Client: The site on my target, a bacterial GIY-YIG domain-containing protein, mixes greasy side chains with charged ones across a strand, a helix and the chain's tail. How does a minibinder cover such a surface without stranding polar groups away from water?

The target is: MFIVYVIRSTSSGKIYIGYTSDIEKRVKQHNLELPHRSKSYTYKNKGPWRIIYKEEYNTRIEAVKREKQLKSSKGRDYIKKLLNKVP

My 72-residue starting binder is: QQMSERNAIEIFKGVGAFPVIREAKRAGKSGEEIRRIARNRIANNLNISLERAERVASVFSPEELIRLAEQQ

Folding the sequences together gives this model.
């Protein structure tokens, strides 16, 4: 099981898009509660980071493909529009 | 707040609810079970409460939701 996720900084409003097989561990890494690479975007940009969107996929190949789609300008615009419609 | 039918359809599309609805219909699930499946998918994919997801899922009757899914 692979999760494609979107997190947003509560302090800056910035967005990060990724995929993982372990969303709880990965979010802790983004929030500096577990070890992570010092060059990561979410290390360089202030948290806290919260999940605002996720999709589940059975395979890594599907998740990677979807992650790439969401990282494009078209994908980011799609996420922004979708979240603006939620009541 | 009641949301527009257009916005609800865009949310159903955005979370991939229509293929899931079609599969549930083919499996013989009831209309109310299908609406609950759609609601649960909305809540999970958008990481929102079931109450908020219900506001979206309830825009259409179960019969209308199935018809919409078959048109997609």
């Amino acid at each position: 099981m692979f999760i494609v996720y979107v997190i947003r900084s509560t302090s800056s409003g910035k967005i990060y898009i990724g995929y993982t097989s372990d969303i709880e561990k990965r979010v802790k890494q983004h929030n500096l509660e577990l070890p992570h690479r010092s060059k990561s975007y979410t290390y360089k940009n202030k948290g806290p980071w919260r999940i605002i969107y996720k999709e589940e996929y059975n395979t890594r190949i599907e998740a990677v493909k979807r992650e790439k789609q969401l990282k494009s300008s078209k994908g980011r615009d799609y996420i922004k529009k979708l979240l603006n419609k939620v009541p | 707040q009641q949301m527009s039918e257009r916005n609800a359809i865009e949310i159903f599309k955005g979370v991939g609810a229509f293929p899931v609805i079609r599969e549930a219909k083919r499996a013989g699930k009831s209309g109310e079970e299908i609406r609950r499946i759609a609601r649960n998918r909305i809540a999970n994919n958008l990481n929102i409460s079931l109450e908020r997801a219900e506001r979206v899922a309830s825009v259409f009757s179960p019969e209308e939701l199935i018809r919409l899914a078959e048109q997609q």

Consultant: It has to match both shape and chemistry, and the starting design has no reliably predicted position on the target. Every structure and effect on binding here is a computed estimate, plausible perhaps, but not a measurement.

Client: What does L46Y, in the binder's third helix, do?

Consultant: It scores below the start. Tyrosine replaces a branched aliphatic group with a hydroxyl-bearing ring, but neither design docks convincingly, so the comparison is uncertain and no contact explains it.

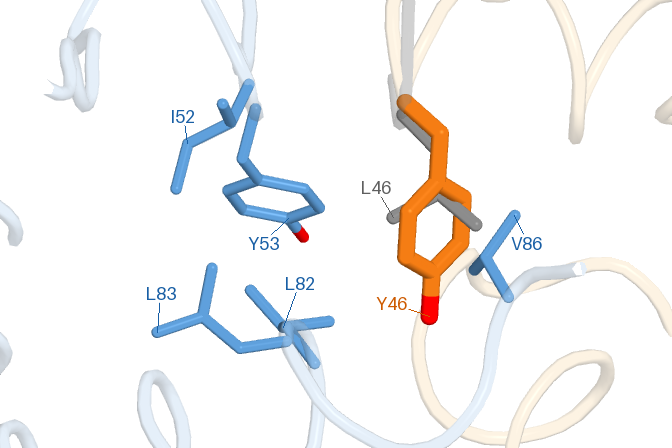
L46Y near target I52, Y53, L82, L83 and V86, with the old side chain gray, the new one orange and target residues blue. Dashes in these pictures mark polar contacts in a single prediction; the description keeps to bonds found in a majority of the models.

Client: And I11T, in the first helix?

Consultant: That mutation is computed to be unfavorable. Threonine is smaller and more polar than isoleucine, but with the binder's placement still unresolved, I cannot point to a lost interaction.

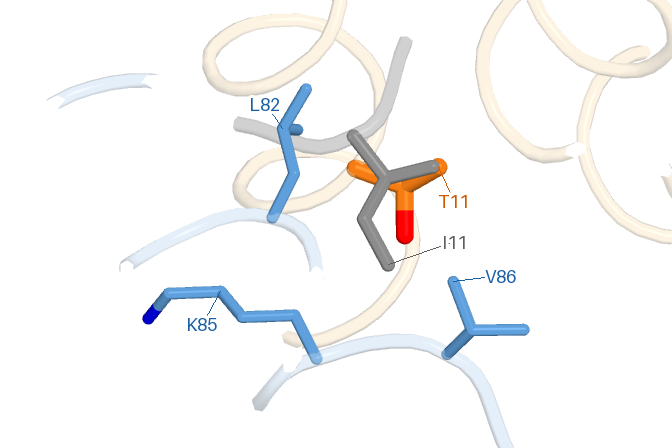
I11T with target L82, K85 and V86.

Client: What about N45W, in the third helix?

Consultant: It is expected to reduce affinity. Trading a small amide for a bulky indole yields no dependable complex either, so the cause is unclear. The start remains the incumbent.

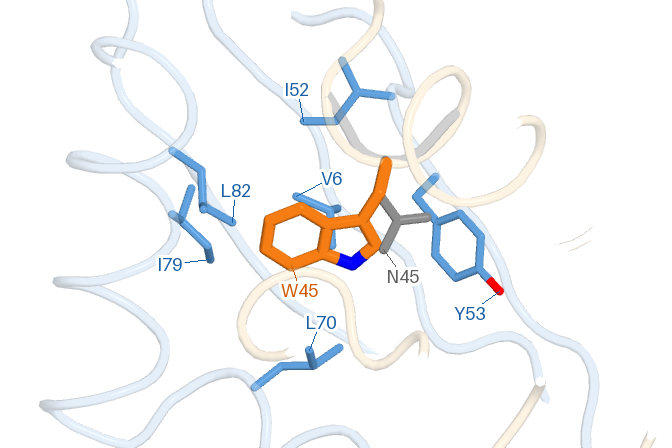
N45W, with the old binder overlaid on the new pose, near target I52, Y53, I79 and L82.

Client: Suppose R6E and E10P in the first helix come together with L46F.

Consultant: This variant scores far above the start and becomes the incumbent, carrying all three mutations forward. A defined interface appears. Binder F46 nestles against target Y53, L82, L83 and V86, a hydrophobic patch spanning strand, helix and tail that suits a nonpolar ring. Binder P10 rests against target K85, while E6 has no consistent partner. The ring is an appealing explanation, but this variant cannot apportion the credit.

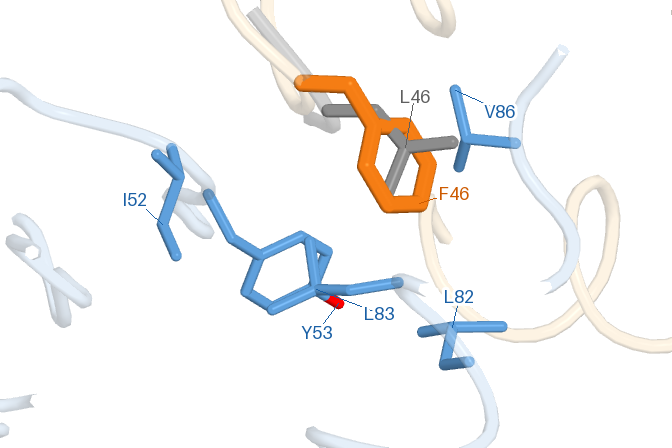
L46F with target I52, Y53, L82, L83 and V86.

Client: From there, how does R55I in the fourth helix fare?

Consultant: It is computed to be strongly unfavorable. Binder R55 lies against P87, the target's terminal residue, and with isoleucine the whole docking becomes uncertain. Perhaps arginine's long, flexible chain reaches where a short, branched one cannot, or its charge suits the chain end.

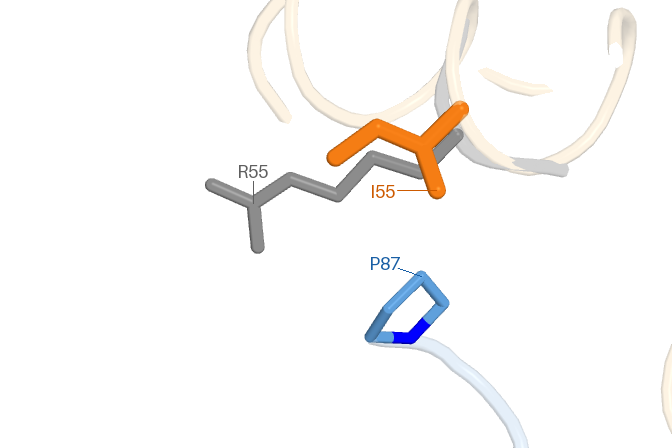
R55I, overlaid on the earlier pose, beside target P87.

Client: And I48T, in the loop after the third helix?

Consultant: It scores far below the incumbent. Binder I48 touches target V86, which also meets the binder's F46 ring, and the threonine variant has no settled placement. Threonine keeps the branching but loses carbon and adds a hydroxyl, probably a poor exchange beside valine.

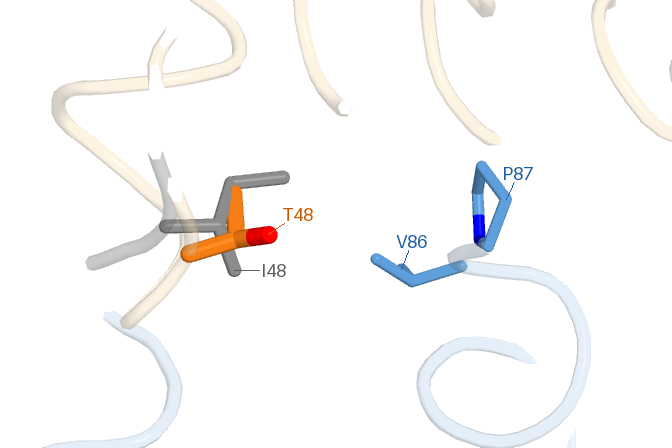
I48T, overlaid on the earlier pose, with target V86 and P87.

Client: What happens with F46H?

Consultant: It is expected to reduce affinity sharply. Phenylalanine's fit against target Y53, L82, L83 and V86 gives way to an ill-defined complex. Histidine is aromatic too, but smaller, with nitrogens that need hydrogen-bond partners. I infer that the patch wants nonpolar surface as well as flatness.

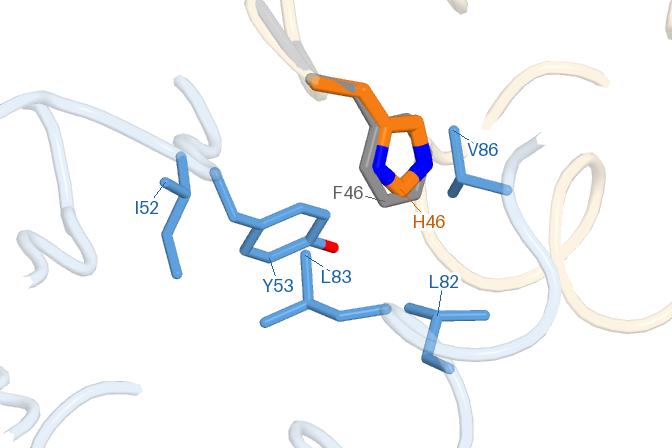
F46H, overlaid on the earlier pose, with target Y53, L82, L83 and V86.

Client: How about N44R, in the third helix?

Consultant: That is expected to enhance affinity, and it joins the incumbent. Binder N44 hydrogen-bonds to target K54. Arginine instead lies along K54 and forms a salt bridge with target E56. This puts positive charges close together, but reaching the carboxylate apparently outweighs the repulsion.

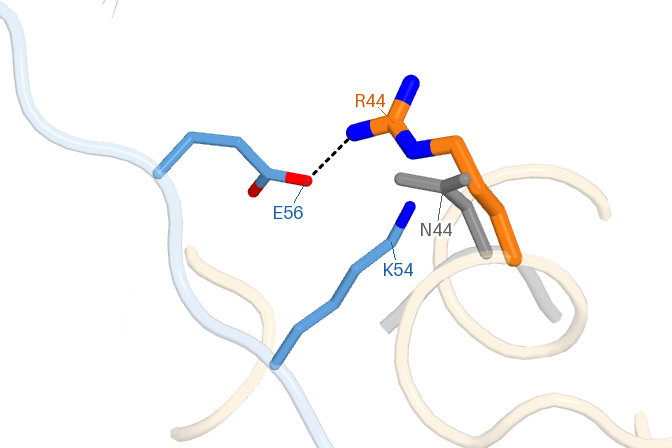
N44R with target K54 and E56.

Client: What does N47W do in the binder's loop?

Consultant: It is computed to be highly unfavorable. The backbone of binder N47 hydrogen-bonds to target R50, and its side chain to the backbone of target I51. With tryptophan, no trustworthy arrangement emerges. A compact amide suits an exposed strand edge, and the indole probably cannot reproduce that geometry.

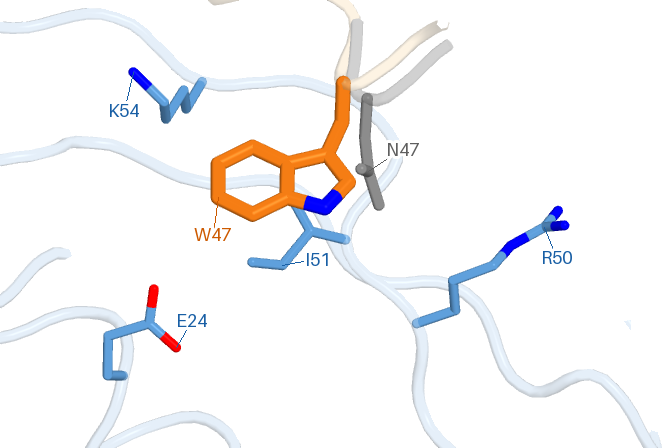
N47W with target E24, R50, I51 and K54.

Client: And G14A, in the first helix?

Consultant: It scores above the incumbent and is kept. The backbone hydrogen bond to target Y53 persists, and the new methyl group meets target Y53 and L82. It seems to fill a small gap at the hydrophobic patch. Alanine also favors a helix more than glycine does, which may contribute.

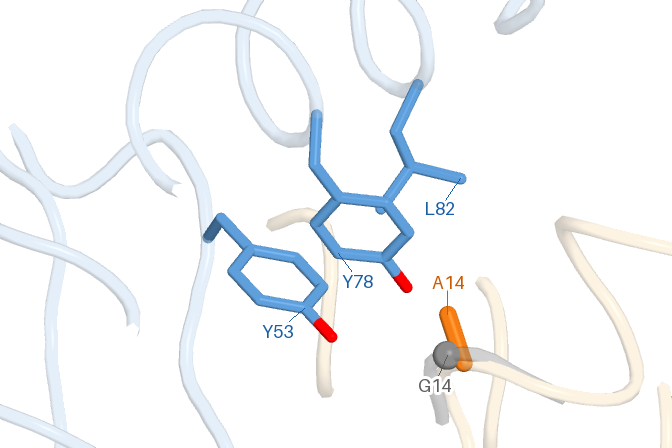
G14A with target Y53, Y78 and L82.

Client: What about N45P, combined with L50P and V56F in the fourth helix?

Consultant: Together they are expected to reduce affinity greatly. In the incumbent, binder N45 hydrogen-bonds to the backbone of target K54 through both its own backbone and its side chain. Binder V56 touches target P87, and L50 has no lasting contact. The variant cannot be placed reliably. Proline removes the amide side chain and can distort either helix, while phenylalanine may crowd the target's tail, but these effects cannot be separated.

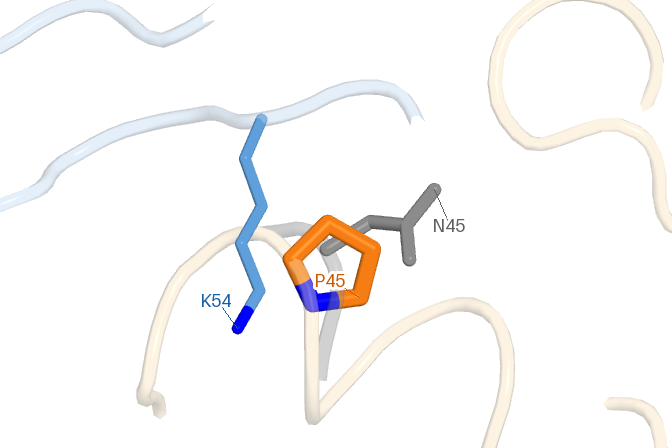
N45P, overlaid on the earlier pose, beside target K54.

Client: And R44L, F46V and N47E together?

Consultant: That variant scores far below the incumbent, and its binding mode is unresolved. Leucine cannot make R44's salt bridge to target E56, and valine offers the hydrophobic patch much less surface than F46. Glutamate's side chain cannot donate N47's hydrogen bond to the backbone of target I51. Any of these could account for the drop.

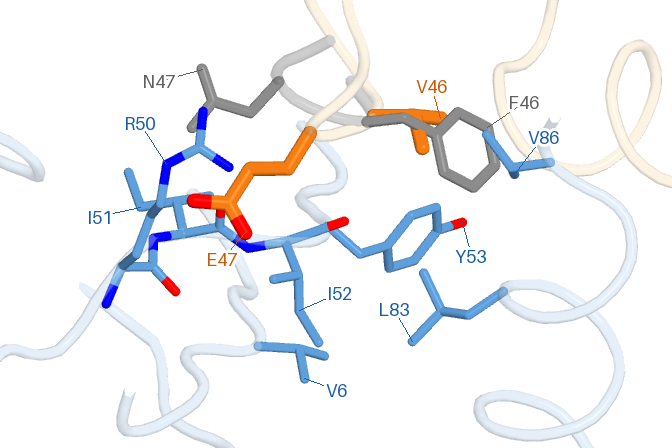
F46V and N47E, overlaid on the earlier pose, with target R50, I51, Y53, L83 and V86.

Client: How does F46I do alone?

Consultant: It is computed to be markedly unfavorable. Isoleucine holds on to target V86 but loses Y53, L82 and L83, and binder N47 stops resting against target I51. Binder R41 gains a salt bridge and N45 a hydrogen bond to target E56, while binder R44 sits near the like charge of target K54. The new polar links evidently do not make up for the lost packing.

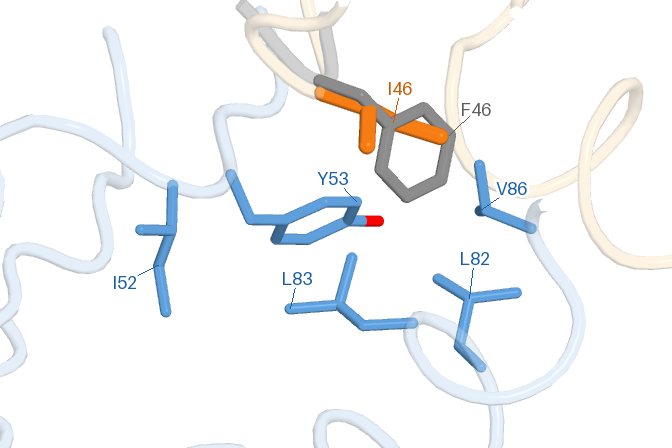
F46I with target I52, Y53, L82, L83 and V86.

Client: What of Q2G, near the binder's amino terminus?

Consultant: It scores about level with the incumbent, which stays. Neither glutamine nor glycine engages the target consistently there, so removing the side chain plausibly matters little.

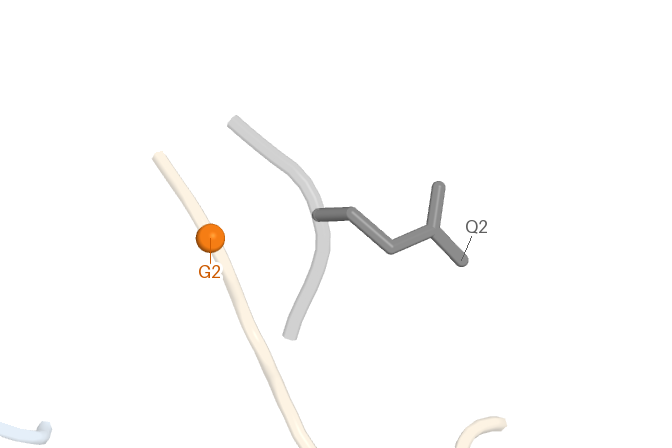
Q2G, with no target residue close enough to draw.

Client: And N7D in the first helix, N47Q in the loop and R52V in the fourth helix?

Consultant: The combination is expected to reduce affinity. Binder D7 still lies against target K85 and turns a hydrogen bond into a salt bridge. However, the longer Q47 touches target I51 and K54 without N47's bond to the I51 backbone, and V52 touches target P87 without R52's bond to its backbone. Binder A14 also loses its packing with target Y53, as does binder R55 with P87. The lost backbone bonds may outweigh the added charge pair, though no single mutation can be blamed.

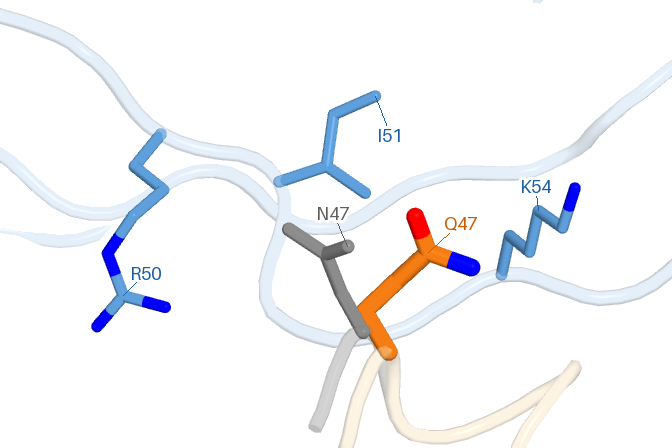
N47Q with target R50, I51 and K54.

Client: What does F46L, restoring the original residue, do?

Consultant: It scores below the incumbent. Leucine keeps target Y53 and V86 but misses L82 and L83 on the helix. Elsewhere, binder R41 pairs with target E56, and binder R44 lies against the similarly charged target K54. This reversal isolates a benefit from phenylalanine. The penalty is milder than with isoleucine, possibly because leucine still reaches Y53.

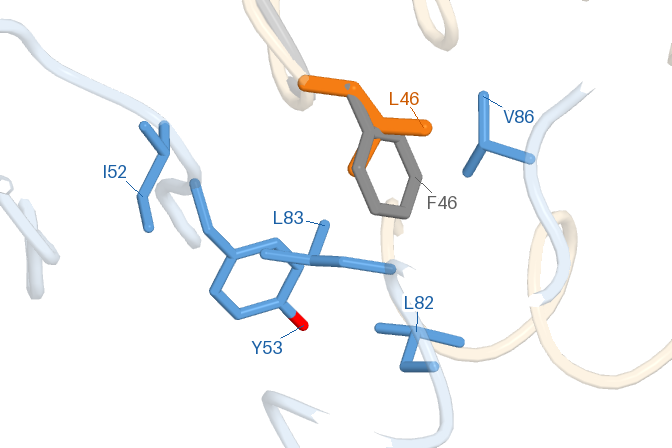
F46L with target I52, Y53, L82, L83 and V86.

Client: Which design comes out best overall?

Consultant: The one carrying R6E, E10P, G14A, N44R and L46F. It scores far above the start, and its interface is predicted with confidence.

Its sequence is: QQMSEENAIPIFKAVGAFPVIREAKRAGKSGEEIRRIARNRIARNFNISLERAERVASVFSPEELIRLAEQQ

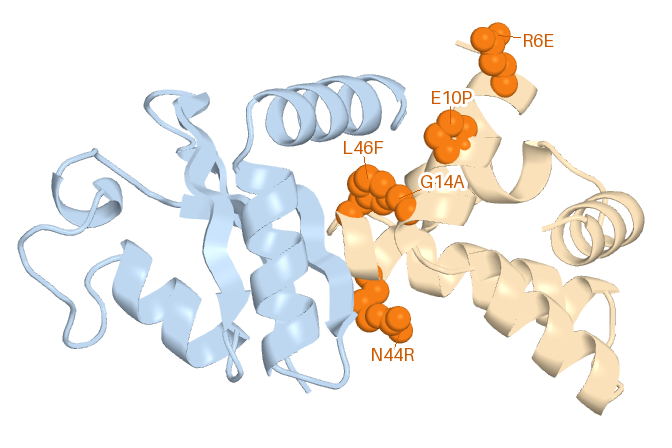
The final complex, with the target pale blue, the binder pale orange and side chains that differ from the start as orange spheres.

Client: So what does this target want from a binder?

Consultant: The predictions favor a hydrophobic center with well-placed polar groups around it. At binder position 46, phenylalanine spans target Y53, L82, L83 and V86, and outscores leucine, isoleucine and histidine. Binder A14 adds a small nonpolar group beside it, while I11 and I48 cover target V86.

Along the target's strand, the predictions favor short amides at binder N45 and N47 for bonding to the backbone, and a long cation at 44 to reach target E56. Toward the tail, binder N7 and P10 meet target K85, and M3, R52, R55 and V56 surround target P87, though only R55 among these is tested alone.

The changes to avoid, by these predictions, are smaller or polar residues at 46 and 48, a bulky ring at 47 and a short, branched replacement for R55. Extra salt bridges are not expected to rescue a design that gives up central packing or its hydrogen bonds to the target's backbone.